Scientist: A proline stands out in a proline-rich loop of our target, a peptidase A2 domain-containing protein from Chloroflexota. The binder is a nanobody, and both chains are numbered sequentially, without an antibody scheme.

The target is: MGLIVKSLAFYGIKGTGKCEVLLDTGASTSFIRQDVAERLGEVRPTPVPLRFRLGNNTVMEADKTVDLMVEINGHKVWHYFLAVPELPYEVILGADFFQKWKIKLDPATEEFIIDEKALEILLA

The starting nanobody is: EVQLVESGGGLVQPGRSLTLSCAASGFIFSGSIMGWYRQAPGKQRELVAAIFHDLESYADSVKGRFTISRDNAKNSIYLQMNSLRPEDTALYYCAAYIFSLHEQYWGQGTQVTVSS

Colleague: That proline is P47, and the binder's I33, Y97 and Q104 gather around it. All structures and outcomes here come from a predictive model, not from measurement, so real binding may differ.

Scientist: The start is our first reference, meaning the best design so far. Its A50, in CDR2, just grazes target V48. What does A50→M do?

Colleague: It is predicted to be severely damaging. The model finds no reliable placement for the nanobody, perhaps because methionine needs more room than this spot offers.

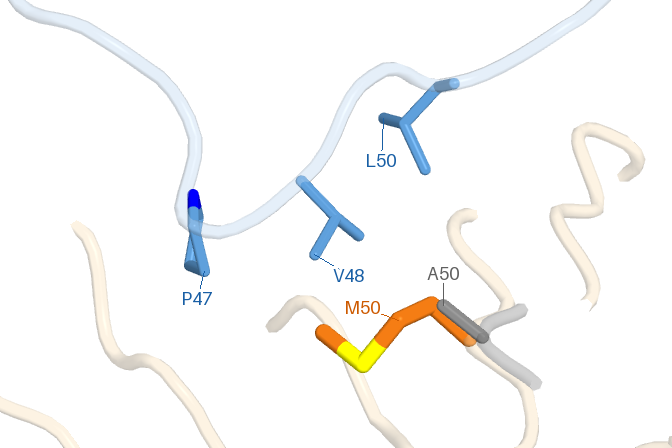
A50→M near target P47, V48 and L50, with the old side chain gray, the new one orange and target residues blue. Each close-up shows one of several predicted models, with close polar atoms joined by dashes; the text counts only contacts that most of the models share.

Scientist: In CDR1, G31 lightly brushes target Y80. What about G31→E?

Colleague: This mutation is predicted to be advantageous, and it joins the reference. Glutamate rests against the target's Y80 and K100 and forms a salt bridge with that lysine. The charge pairing, which glycine cannot offer, probably explains the gain.

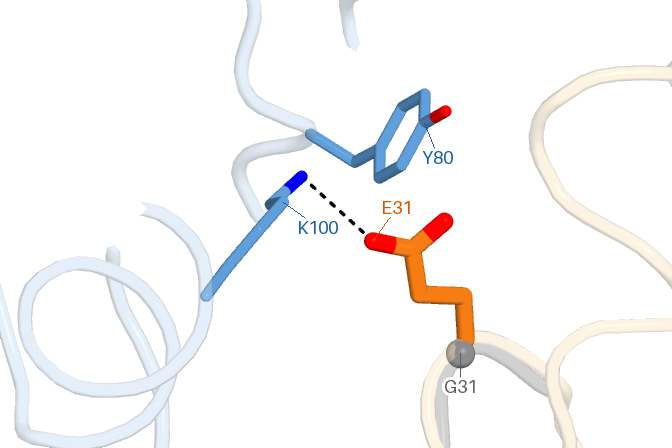
G31→E with target Y80 and K100.

Scientist: L55 in CDR2 lies against the target's L50 and F52. How does L55→H fare?

Colleague: It is predicted to be harmful. Histidine keeps target F52 and hydrogen bonds to S28, but leaves L50. Among other shifts, binder S57 loses its bond to the target's P49 backbone. A polar ring seems a poor match for this hydrophobic patch.

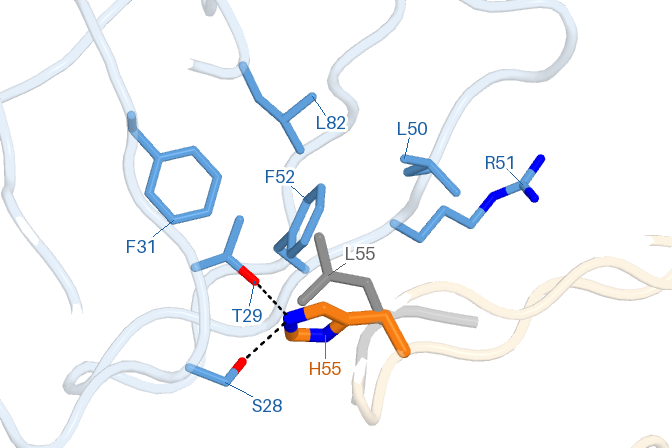
L55→H among target residues including S28, L50 and F52.

Scientist: Its neighbour D54 hydrogen bonds to target S28. And with D54→T?

Colleague: The prediction is a harmful change. Threonine still bonds to S28 and also leans on it, so the contacts do not explain the drop.

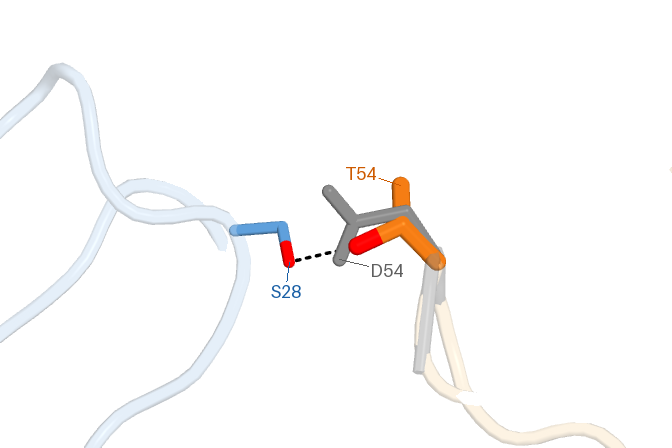
D54→T beside target S28.

Scientist: What if L55→Y replaces the leucine lying against target L50 and F52?

Colleague: That is predicted to be very damaging. Tyrosine meets target L50 and R51 but loses F52. The binder's F52 and H53 lose interactions with target T29, and S57 loses its bond to the P49 backbone. The larger ring may push CDR2 out of position.

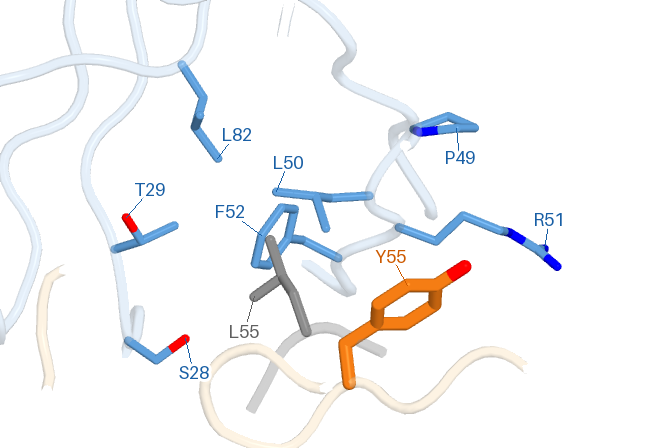
L55→Y among target residues including L50, R51 and F52.

Scientist: H53, also in CDR2, touches target S28, T29 and D96, hydrogen bonding to T29 and the S28 backbone. What follows from H53→Y?

Colleague: It is predicted to be tolerated, and the reference stays. Tyrosine sits against T29 and D96 without those bonds, while binder E56 gains a backbone-to-backbone hydrogen bond with target R51. The losses and gains may roughly cancel.

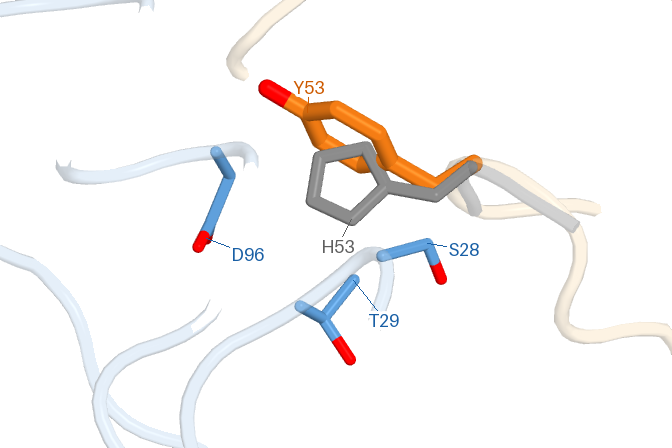
H53→Y with target S28, T29 and D96.

Scientist: I33 in CDR1 nestles against target T46, P47 and L50. How does the step I33→R turn out?

Colleague: It is predicted to be strongly harmful, and no dependable complex emerges. A long, charged side chain is probably hard to accommodate against this largely nonpolar surface.

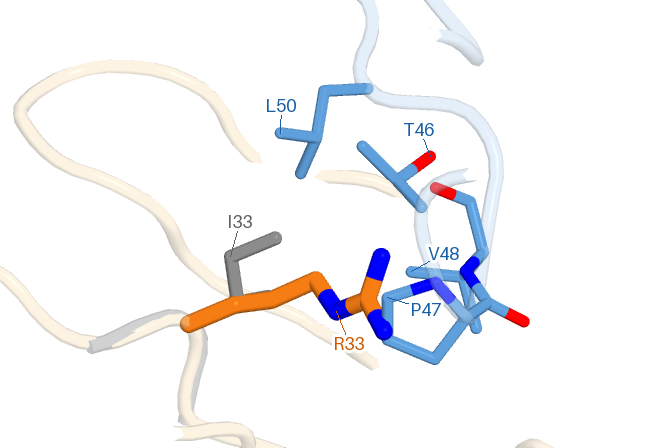
I33→R laid onto the earlier design's pose, with target T46, P47, V48 and L50.

Scientist: L55→I swaps in an isomer where the binder meets target L50 and F52. Does that matter?

Colleague: Yes, it is predicted to be damaging. Isoleucine retains target F52 but not L50, and binder S57 loses its bond to the P49 backbone. Hydrophobicity alone seems insufficient, with leucine's shape also counting.

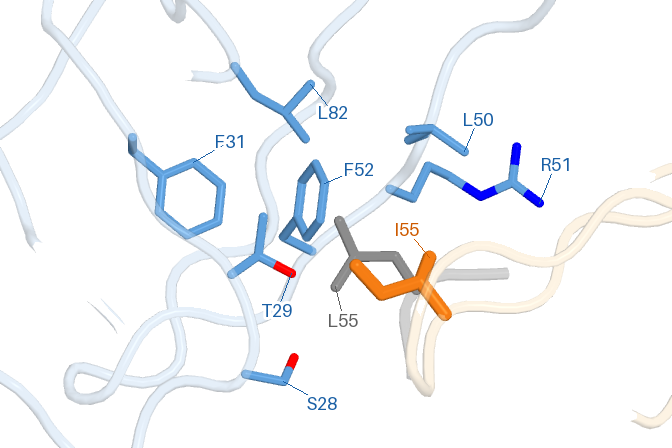
L55→I among target residues including F31, L50 and F52.

Scientist: Binder E31 touches target Y80 and pairs with K100. What happens with E31→F?

Colleague: The predicted effect is very harmful. Phenylalanine lies against K100, but the salt bridge and the Y80 contact disappear. Touching the lysine apparently cannot substitute for matching its charge.

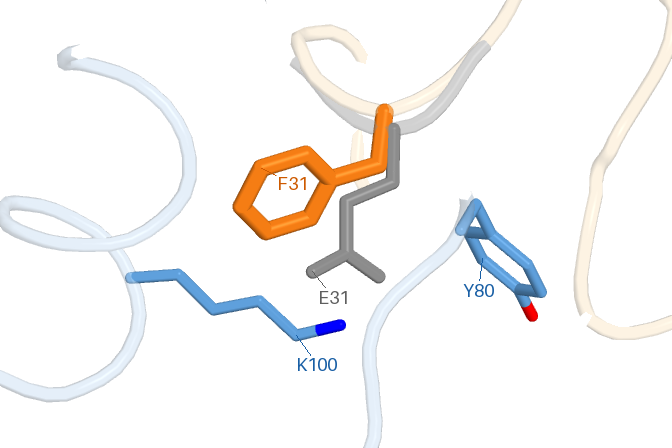
E31→F with target Y80 and K100.

Scientist: In the reference, CDR3's S100 only skims target Y80. What about S100→L?

Colleague: It is predicted to be harmless, but no gain, so serine stays. Leucine reaches target W78, a contact that seems to add little.

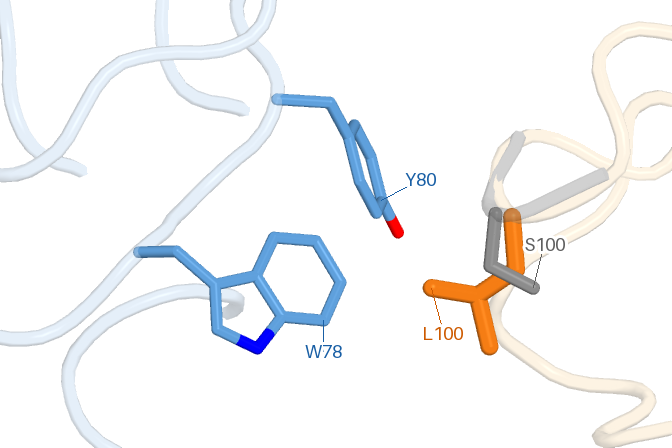
S100→L with target W78 and Y80.

Scientist: And E31→L, at the binder glutamate that meets target Y80 and K100?

Colleague: This step is predicted to be severely damaging. The model cannot settle on a bound arrangement. Leucine, like phenylalanine, brings bulk without a negative charge, which again suggests that the salt bridge matters.

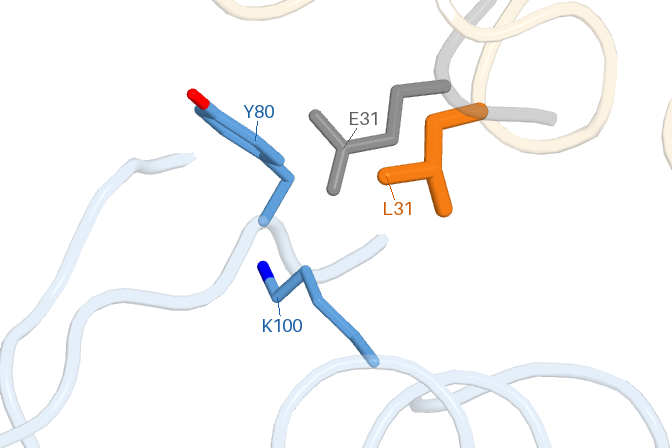
E31→L with target Y80 and K100.

Scientist: F99 in CDR3 rests on target T65 and Y80. How does F99→L compare?

Colleague: It is predicted to be helpful, so the reference now carries G31→E/F99→L. Leucine keeps Y80 and gives up T65. A smaller side chain might fit more easily, though the contacts alone do not account for the gain.

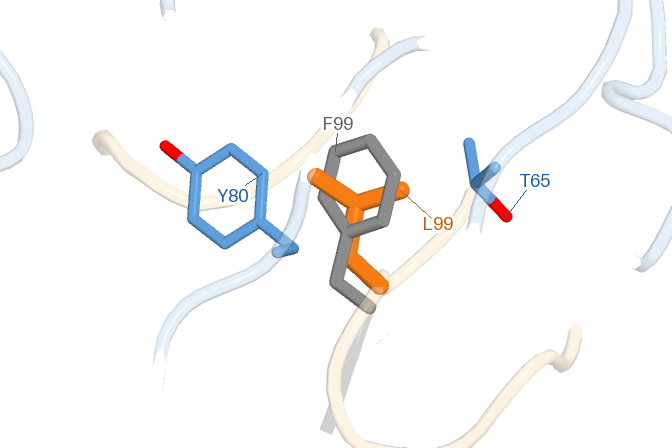
F99→L with target T65 and Y80.

Scientist: Nearby in CDR3, Y97 lies against target P47. What does Y97→V do?

Colleague: It is predicted to be highly damaging, leaving no trustworthy placement. Aromatic rings often stack well on proline, and valine probably lacks the reach and flat face to do that job.

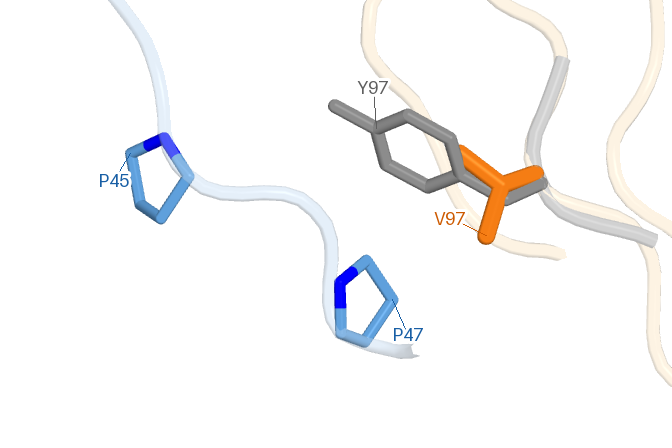
Y97→V with target P45 and P47.

Scientist: Binder H53 bonds to target T29 and the S28 backbone, and touches D96. What about H53→N?

Colleague: Asparagine is predicted to be tolerated, and histidine remains in the reference. The amide preserves those hydrogen bonds while losing D96, which suggests that the ring is dispensable.

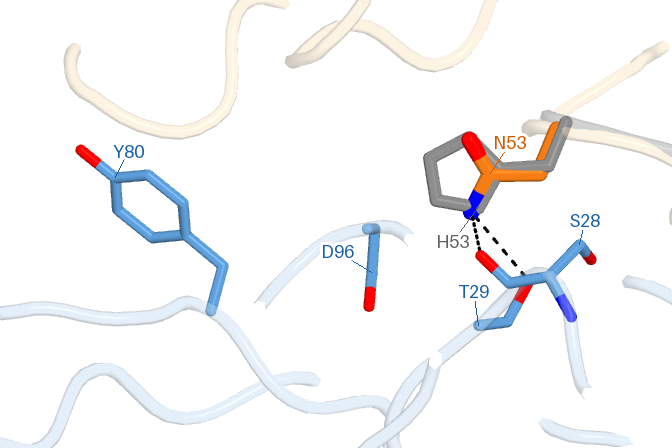
H53→N with target S28, T29, Y80 and D96.

Scientist: The binder's own F52, in CDR2, contacts target T29, L50 and L82. What comes of F52→Y?

Colleague: The mutation is predicted to be advantageous and is carried forward. Tyrosine keeps the same partners, while binder H53 eases off target S28 but still bonds to its backbone. The hydroxyl may suit the patch's polar edge, but no new contact shows why it helps.

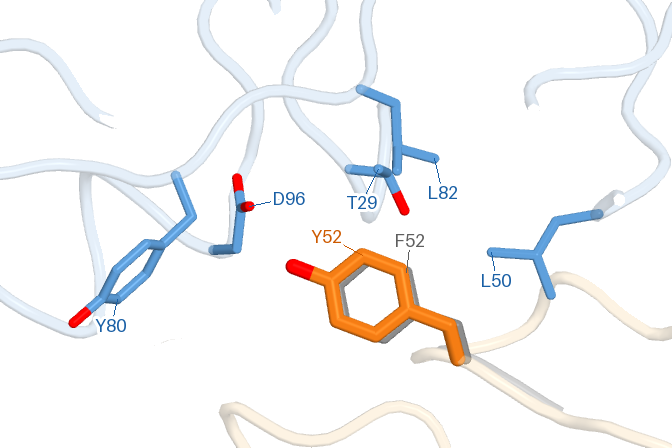
Binder F52→Y among target residues including T29, L50 and L82.

Scientist: H102 in CDR3 hydrogen bonds to target R44 and D67 and leans on R44. How about H102→N?

Colleague: That is predicted to be harmful. Asparagine still touches R44 but loses the hydrogen bonds, possibly because it is too short to bridge those charged residues.

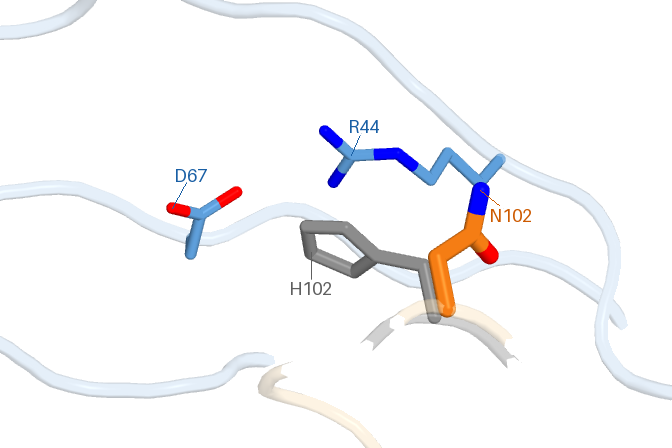
H102→N with target R44 and D67.

Scientist: Y97→S puts a small polar residue where the binder's tyrosine covers target P47. What is the result?

Colleague: It is predicted to be very harmful, with no convincing complex. As with valine, losing the ring is the likely cause, and keeping a hydroxyl does not compensate.

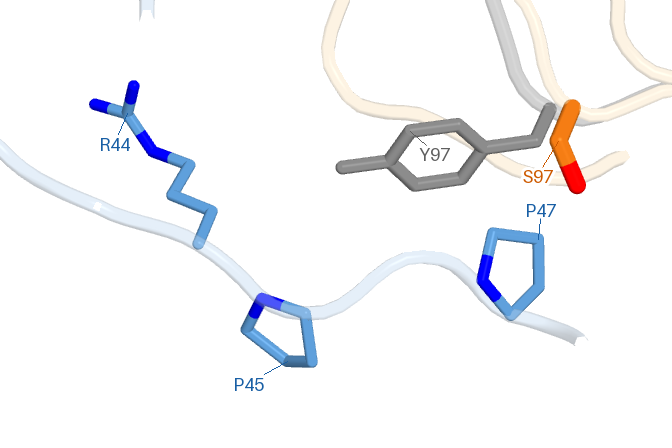
Y97→S with target R44, P45 and P47.

Scientist: In the current reference, binder L55 contacts target F31 as well as L50 and F52. What does L55→V change?

Colleague: Valine is predicted to be strongly damaging. It holds on to target L50 and F52 but no longer reaches F31, so it probably underfills the patch.

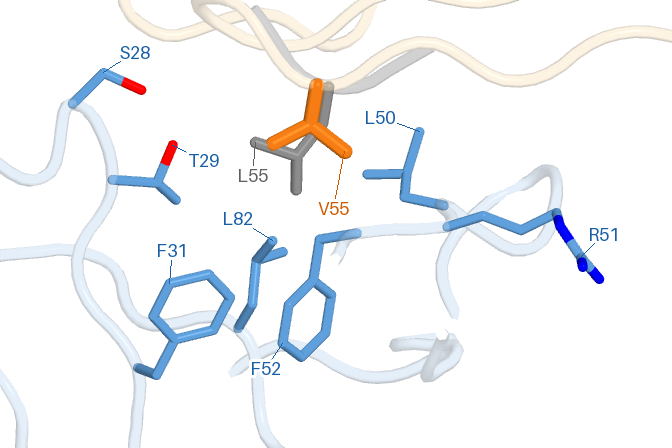
L55→V among target residues including F31, L50 and F52.

Scientist: Q104 in CDR3 sits against target P47. And Q104→F?

Colleague: The step is predicted to be harmful. Phenylalanine also touches P47, while binder S57 loses its hydrogen bond to the target's R51 backbone. The ring may shift how the whole nanobody sits.

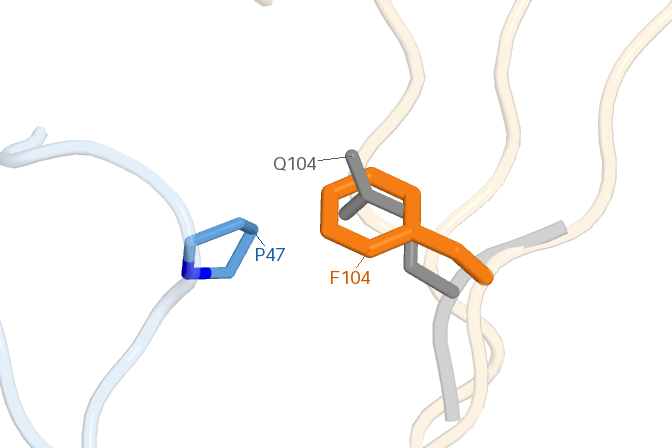
Q104→F beside target P47.

Scientist: Which design comes out best overall?

Colleague: The one carrying G31→E/F52→Y/F99→L. It is predicted to be far better than the start, with a confidently modelled interface.

Its sequence is: EVQLVESGGGLVQPGRSLTLSCAASGFIFSESIMGWYRQAPGKQRELVAAIYHDLESYADSVKGRFTISRDNAKNSIYLQMNSLRPEDTALYYCAAYILSLHEQYWGQGTQVTVSS

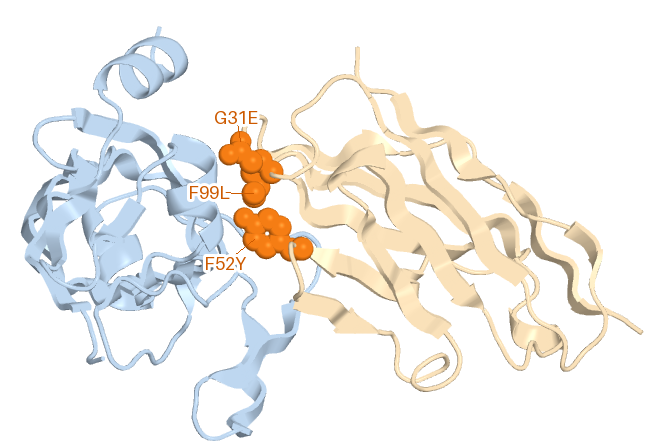
The final complex, with the target pale blue, the binder pale orange and side chains that differ from the start as orange spheres.

Scientist: So what does this target want from a binder?

Colleague: The predictions favor a closely fitted hydrophobic centre: binder I33 and an aromatic Y97 against target P47, a small A50 beside target V48, and leucine at 55 against target F31, L50 and F52. They prefer tyrosine to phenylalanine at binder position 52, and leucine to phenylalanine at 99. Around that centre, they favor glutamate at 31 for target K100, aspartate at 54 for target S28, and histidine at 102 for target R44 and D67. Binder positions 53 and 100 allow some variety.

They argue against a long side chain at binder position 50, arginine at 33, hydrophobic replacements at 31, removing the ring at 97 and adding phenylalanine at 104. At 55, even leucine's close relatives fare worse, so shape appears to matter along with chemistry.